User: How can a minibinder grip a site where aromatic rings, which favor burial, sit among charged and polar groups that need water or a partner? The target is a flavodoxin-like domain-containing protein.

Target: MAKRLLIVYYSGTGNTERMAEEIGRGARRLGVEVEVKRVEECSLEDLVEADGIVVGSPTYFSNVAWQMKKIIDESVVLYRKRQLKGKVGGCFTSSGKRRDGENCLKMLEIAFGFHHGMRMLPGIVRVSGDDEKKVSEMCQQYGAEIAKQLSNEP

Starting binder: MSDEEAYAHWIASNMYQYAKEGGLVEGPDKKLEEAFLNLEISADEMLEALSSFLNSLSPSVREIIREALEGGGDGDSPFMEKVMKVLKS

Backbone model:
Amino acid sequence: MAKRLLIVYYSGTGNTERMAEEIGRGARRLGVEVEVKRVEECSLEDLVEADGIVVGSPTYFSNVAWQMKKIIDESVVLYRKRQLKGKVGGCFTSSGKRRDGENCLKMLEIAFGFHHGMRMLPGIVRVSGDDEKKVSEMCQQYGAEIAKQLSNEP
Amino acid sequence: MSDEEAYAHWIASNMYQYAKEGGLVEGPDKKLEEAFLNLEISADEMLEALSSFLNSLSPSVREIIREALEGGGDGDSPFMEKVMKVLKS
């Protein structure tokens, strides 16, 4: 059966949503089955059932949106049985300033990488003013890289 | 606390911490800090406390804060829209 990638995001104005869609497009080109979900509609079971998980949030004051923080906190119950450990992962953000976005990615990498034990690829950031065609290319390439890691799983 | 109130608390507390860590404030804002501890505070009451804090800052400091918020996207929620109006005033 094809590997399943879950892309979970919060988005207010659509910047993060567009990134999620483009990451999904890149992963699908390698035959990975991709589901793109708003974080508000994502269950903990969705996280457990996915082979890979990519999470995205806009950056607000160097941090994630509340909706993303909420699922991170709720996911603590999955830690007890290490239910996410070893899964391929990634993260993305849209930010006004690169440093703030990098800090936001660190919060996501700590939650899913360090604490849950996922195998996180380095996250990507879109900064206000970036060339949108180049952002789309970066996102699609990121999705393709996630998909390659999923396809190489034993 | 409702999702709206938790949202308001999260944004306001992160903004305040960002300002303090960035050296953008001269000292603690006791009214806003008391608002963070009020478990029954409404989103409108949090906005009022946050607005008082923001209005105490210089225009240049408010601009720095506005830029940090705007990159995540305008119109994210009614609370965020109201905060952005205060920052631009």

Model: The target presents Y60 and F61 on a loop and W66 on a helix. The starting binder covers F61 with M15, Y18, I65, A68 and L69, Y60 with L69 and M80, and W66 with A6, Y7 and W10. All structures and binding effects described here are computed predictions, not measurements.

User: Take the best design so far as the incumbent for each comparison. Should Y18L with E67I be avoided?

Model: Yes, predicted binding drops sharply. In the binder's first helix, Y18 lies against target F61 and hydrogen-bonds to D100, while E67, in the fourth helix, grazes target G96. Leucine cannot make that hydrogen bond, but this design has no reliable placement, and neither substitution can be blamed alone.

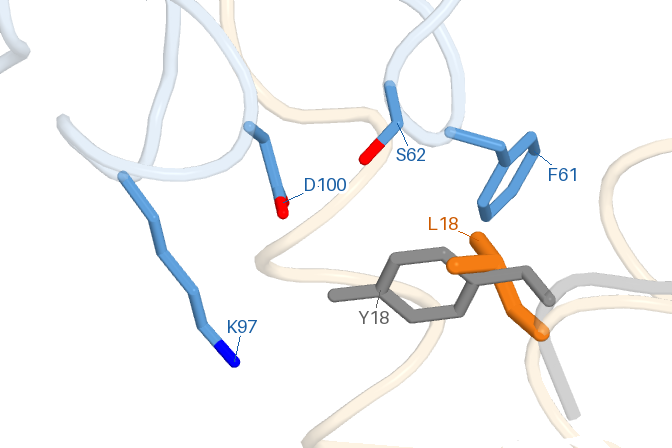
Y18L is overlaid on the incumbent's pose, with the old side chain gray, the new one orange, and target F61, S62, K97 and D100 blue. Dashes in these pictures mark polar contacts in a single prediction; the description keeps to bonds found in a majority of the models.

User: Describe the change in predicted affinity resulting from L69W.

Model: Predicted affinity falls steeply. L69, in the binder's fourth helix, rests against target Y60 and F61. The tryptophan's contacts are uncertain, but its indole may be too bulky to fit beside those rings.

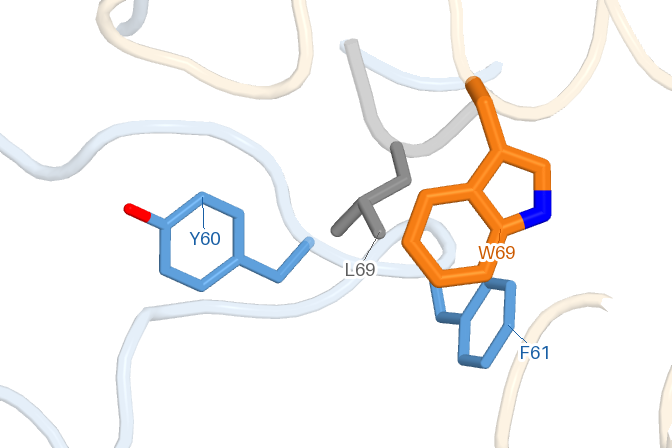
L69W is shown with target Y60 and F61.

User: Would L69K help or hurt the interaction?

Model: Hurt, and badly, in the prediction. Lysine brings a charge to where leucine meets target Y60 and F61. No dependable complex emerges, possibly because burying that charge is costly.

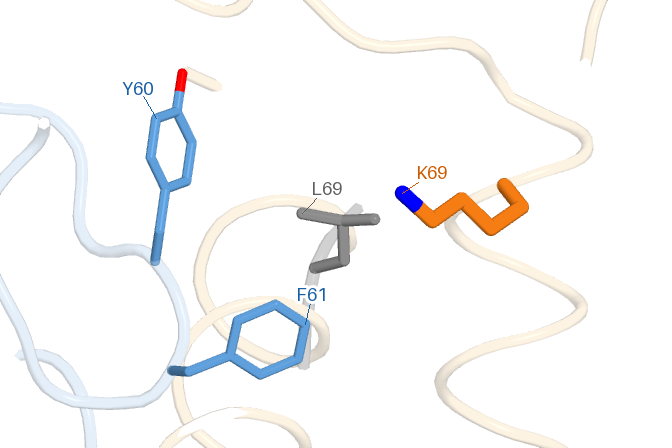
L69K is overlaid on the incumbent's pose beside target Y60 and F61.

User: Would you expect M15W with G71H to loosen the binder's hold?

Model: Yes, the modelled hold loosens greatly. Binder M15, in the first helix, contacts target F61, and binder loop residue G71 skims target N15, S94, S95, G96 and S128. Both substitutions add bulk and could crowd the interface, though the new arrangement is unresolved and their effects cannot be separated.

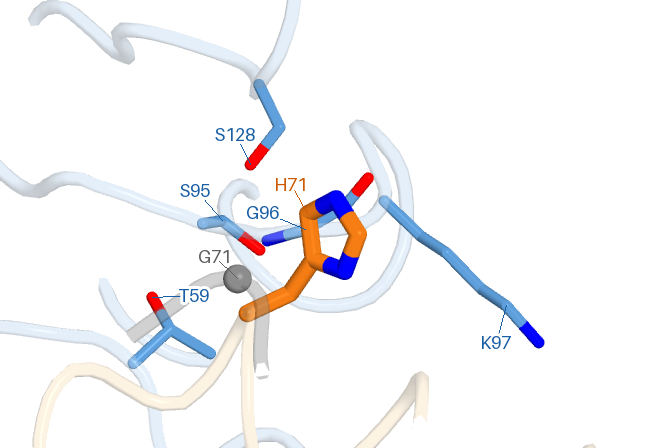
G71H is overlaid on the incumbent's pose near target T59, S95, G96, K97 and S128.

User: Up, down, or flat: how does E67R affect binding?

Model: Down, by a large predicted margin. Binder E67 only brushes target G96, and arginine cannot be placed with confidence, so contacts do not explain this. A positive charge near target K97 may be unwelcome.

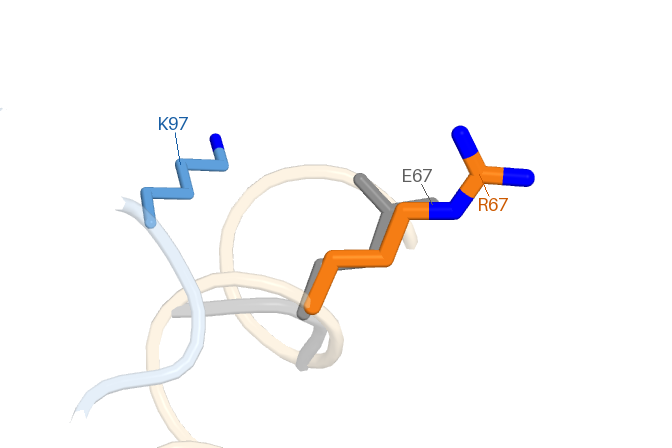
E67R is overlaid on the incumbent's pose near target K97.

User: Should A6Y be avoided?

Model: Yes, predicted binding drops. A6, in the binder's first helix, sits against target W66. Its methyl group probably permits a close approach that tyrosine obstructs, although the new geometry is uncertain.

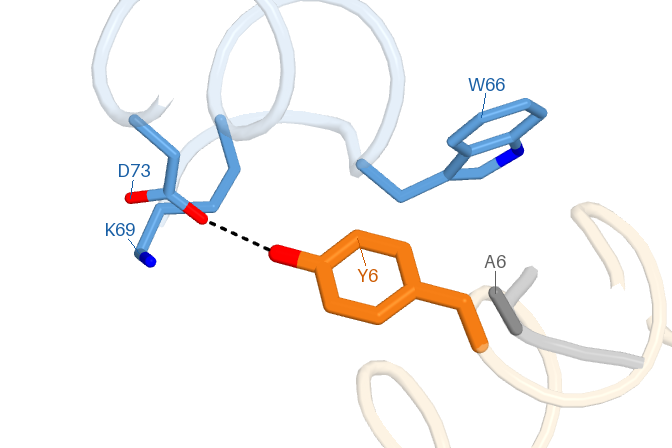
A6Y is shown with target W66, K69 and D73.

User: How does predicted affinity change with D3P?

Model: Predicted affinity falls sharply. Binder D3 forms a salt bridge with target K70. Proline removes the charge and may also disturb the start of the first helix; without a trustworthy pose, either cause is possible.

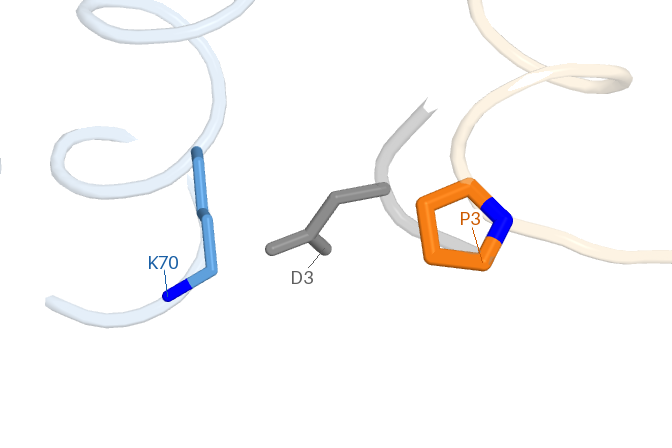
D3P is shown with target K70.

User: Would Y18I with I65V help or hurt?

Model: Hurt, severely, by prediction. Binder Y18 and fourth-helix I65 both touch target F61. Their smaller replacements may leave that ring less covered, and isoleucine has no hydroxyl for target D100. The new contacts are unknown, as is each substitution's share of the loss.

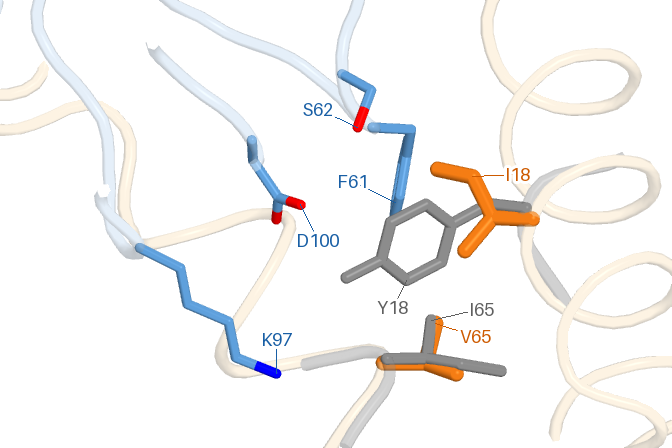
Y18I and I65V are overlaid on the incumbent's pose beside target F61, S62, K97 and D100.

User: Would you expect M15F to loosen the hold?

Model: Yes, the predicted hold is far looser, with no well-defined binding mode. Phenylalanine remains hydrophobic, so the contact with target F61 may depend on methionine's slender, flexible shape.

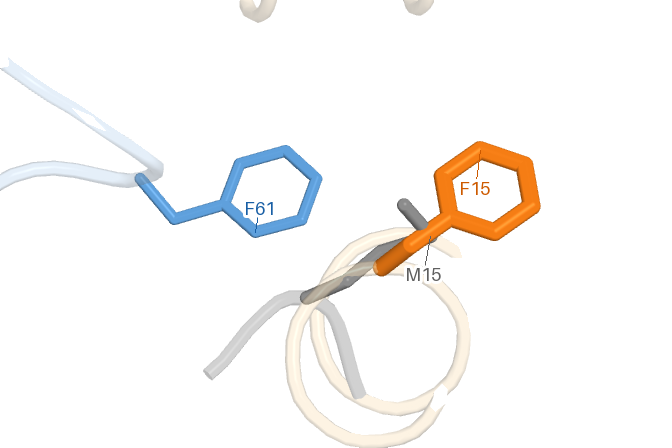
M15F is shown with target F61.

User: Up, down, or flat for D74L?

Model: Far down, as computed. D74 lies in a binder loop and makes only glancing contact with target T13. That contact does not account for the loss, and leucine's position is unclear.

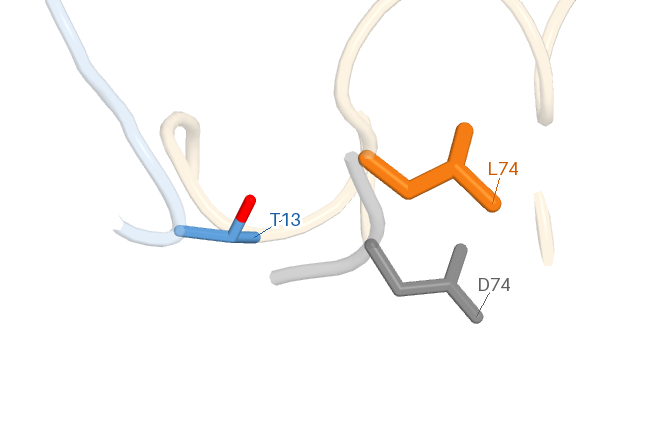
D74L is overlaid on the incumbent's pose near target T13.

User: Should A68I be avoided?

Model: Yes, binding is predicted to weaken. A68, in the binder's fourth helix, tucks against target F61. The design yields no convincing complex, but a branched side chain could plausibly push the helix away from the ring.

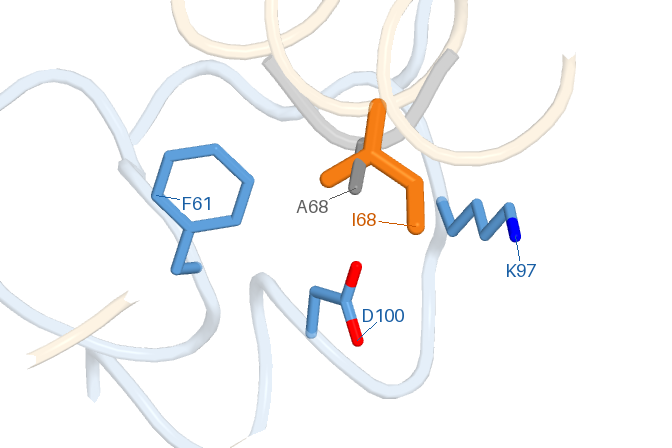
A68I is overlaid on the incumbent's pose beside target F61, K97 and D100.

User: Describe the change in predicted affinity with D74Q.

Model: Predicted affinity falls steeply. Again the faint contact with target T13 explains little, and the new pose is unreliable. Since polar glutamine and nonpolar leucine both fare poorly, the binder loop may need aspartate's charge or its particular geometry.

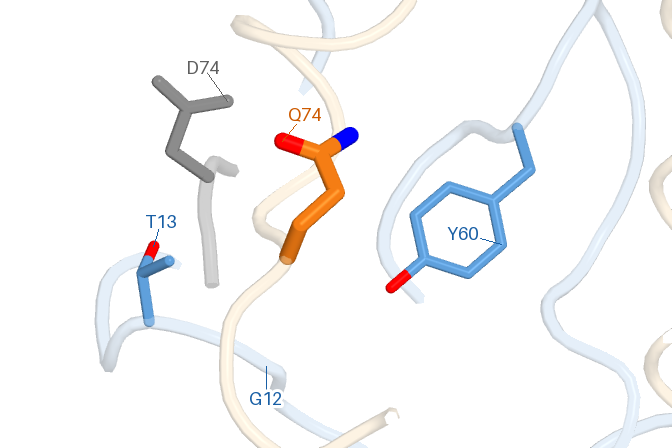
D74Q is shown with target G12, T13 and Y60.

User: Would Y7D help or hurt?

Model: Help, according to the prediction, and this design becomes the incumbent. In the binder's first helix, Y7 leans on target W66, whereas D7 hydrogen-bonds to target Q67.

Elsewhere, binder D3 gains contact with W66, and binder N14 hydrogen-bonds to target N63. Binder Y18 leaves target D100 and hydrogen-bonds to K97 instead. The shorter, polar side chain may let the whole helix settle differently.

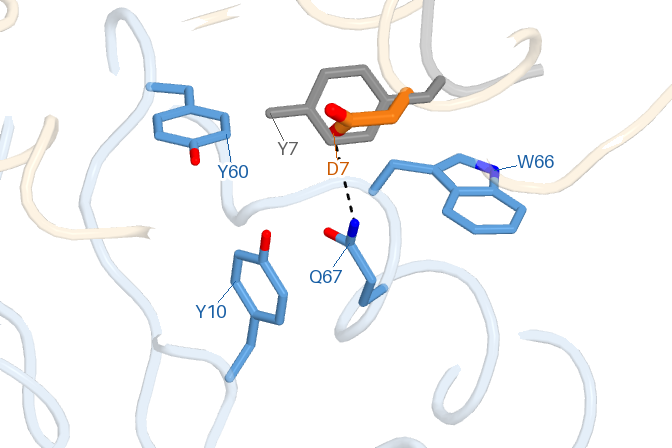
Y7D is shown with target Y10, Y60, W66 and Q67.

User: Would you expect I64E to loosen this incumbent's hold?

Model: No, the modelled hold tightens, and I64E is carried forward with Y7D. I64, in the binder's fourth helix, scarcely reaches target K97, while glutamate forms a salt bridge with it, which probably suits the lysine better than a hydrocarbon neighbor. The binder's backbone also gains hydrogen bonds, from E70 to target G96 and S128 and from G71 to target N15.

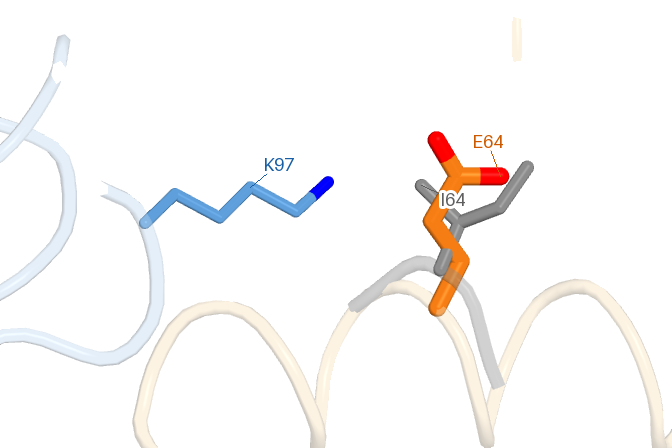
I64E is shown with target K97.

User: Up, down, or flat: what does N14W do to binding?

Model: Down, with a large predicted loss. In the incumbent, first-helix N14 nestles against target F61 and N63 and hydrogen-bonds to the latter. Tryptophan lacks that amide and may not fit, though its contacts cannot be assigned.

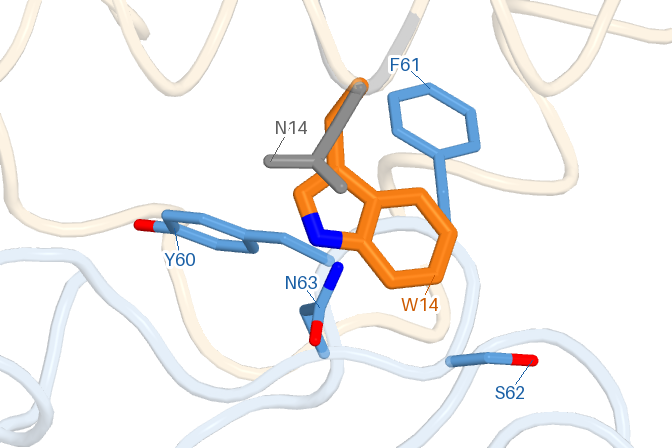
N14W is overlaid on the incumbent's pose beside target Y60, F61, S62 and N63.

User: Should I65L with L69A be avoided?

Model: No, the pair boosts predicted binding, and both join the incumbent. Binder L65 contacts target F61 as isoleucine does, while A69 keeps F61 but gives up Y60. Binder Y18 regains its packing and hydrogen bond with target D100 and also meets S62. Meanwhile, binder I11 loses target Y60, and binder N14 loses its F61 contact and its hydrogen bond to N63.

The side chains may fit better around F61 overall, but neither substitution can take the credit alone.

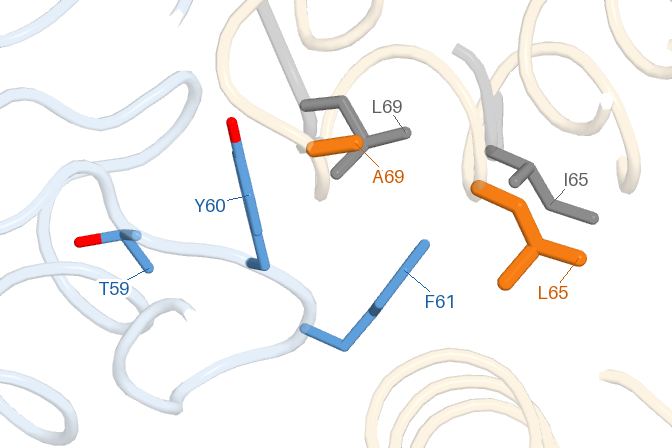
L69A and I65L are shown with target T59, Y60 and F61.

User: What happens to predicted affinity with I11H?

Model: Predicted affinity falls. I11, in the binder's first helix, lightly touches target F61, whereas histidine settles against Y60. Binder E70 gains packing with target G96 and a hydrogen bond to S128, and the backbone of binder G72 bonds to target S94. However, binder M80 loses Y60. That loss, or the cost of partly burying a polar ring, may outweigh the gains.

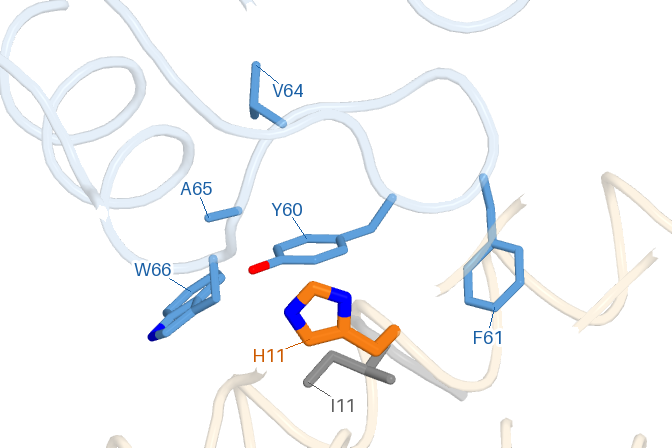
I11H is shown with target Y60, F61, V64, A65 and W66.

User: Would M15E help or hurt?

Model: Hurt, with far weaker binding expected. A carboxylate replaces the binder's nonpolar contact with target F61, and no clear pose results. Stripping water from that charge beside an aromatic ring is probably unfavorable.

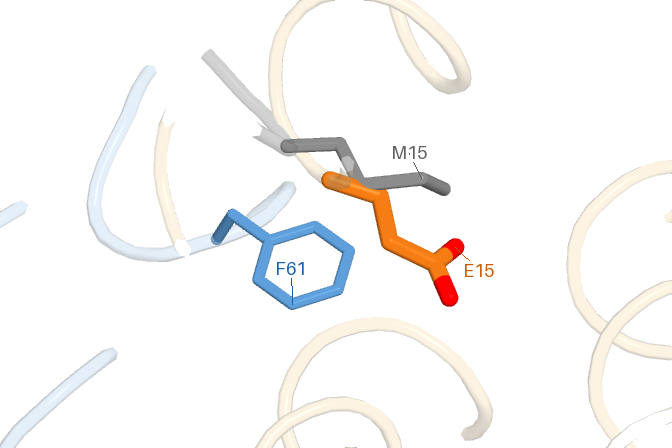
M15E is shown with target F61.

User: Which design ranks best overall?

Model: The one carrying Y7D, I64E, I65L and L69A. Its predicted binding is far better than the starting binder's, and its interface is modelled with confidence.

Final binder: MSDEEADAHWIASNMYQYAKEGGLVEGPDKKLEEAFLNLEISADEMLEALSSFLNSLSPSVREELREAAEGGGDGDSPFMEKVMKVLKS

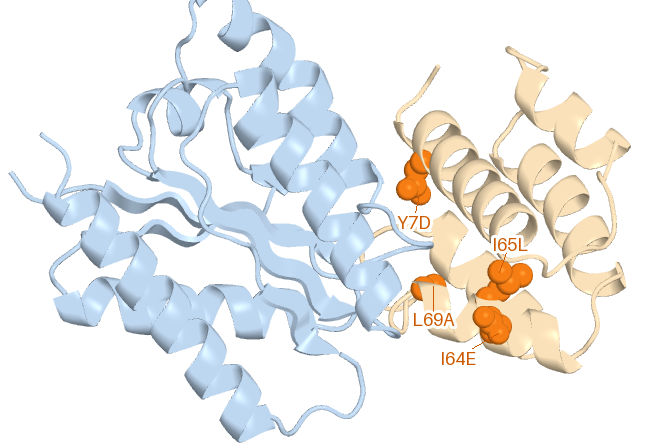
The whole final complex is shown with the target pale blue, the binder pale orange, and the side chains that differ from the start as orange spheres.

User: What does this target want from a binder?

Model: The predictions favor a closely fitted, largely nonpolar enclosure for target F61, built from binder M15, Y18, L65, A68 and A69, with M80 covering target Y60. Shape appears to matter: flexible methionine is preferred at 15, alanine at 68, and leucine at 65 together with alanine at 69. Binder Y18 also offers a hydrogen bond to target D100, and A68 bonds backbone to backbone with F61.

Target W66 is met by binder D3, A6, D7 and W10, with short side chains favored over tyrosine at 6 and 7. In the final model, D7 rests on W66 rather than bonding to Q67. Binder W10 also contacts target N63 and K69 and hydrogen-bonds to the V64 backbone, though no substitution tests it.

Around these rings, the predictions favor binder acids facing target bases: D3 with K70 and E64 with K97. The untested binder D76 likewise pairs with target R38, despite lying near the like charge of E40. Binder N14, E67 and D74 are also worth keeping, although contacts say little about the latter two.

The predictions disfavor added bulk at binder positions 6, 14, 68 and 69, rings at 11 and 15, proline at 3, arginine at 67, and charges against F61 such as glutamate at 15 or lysine at 69.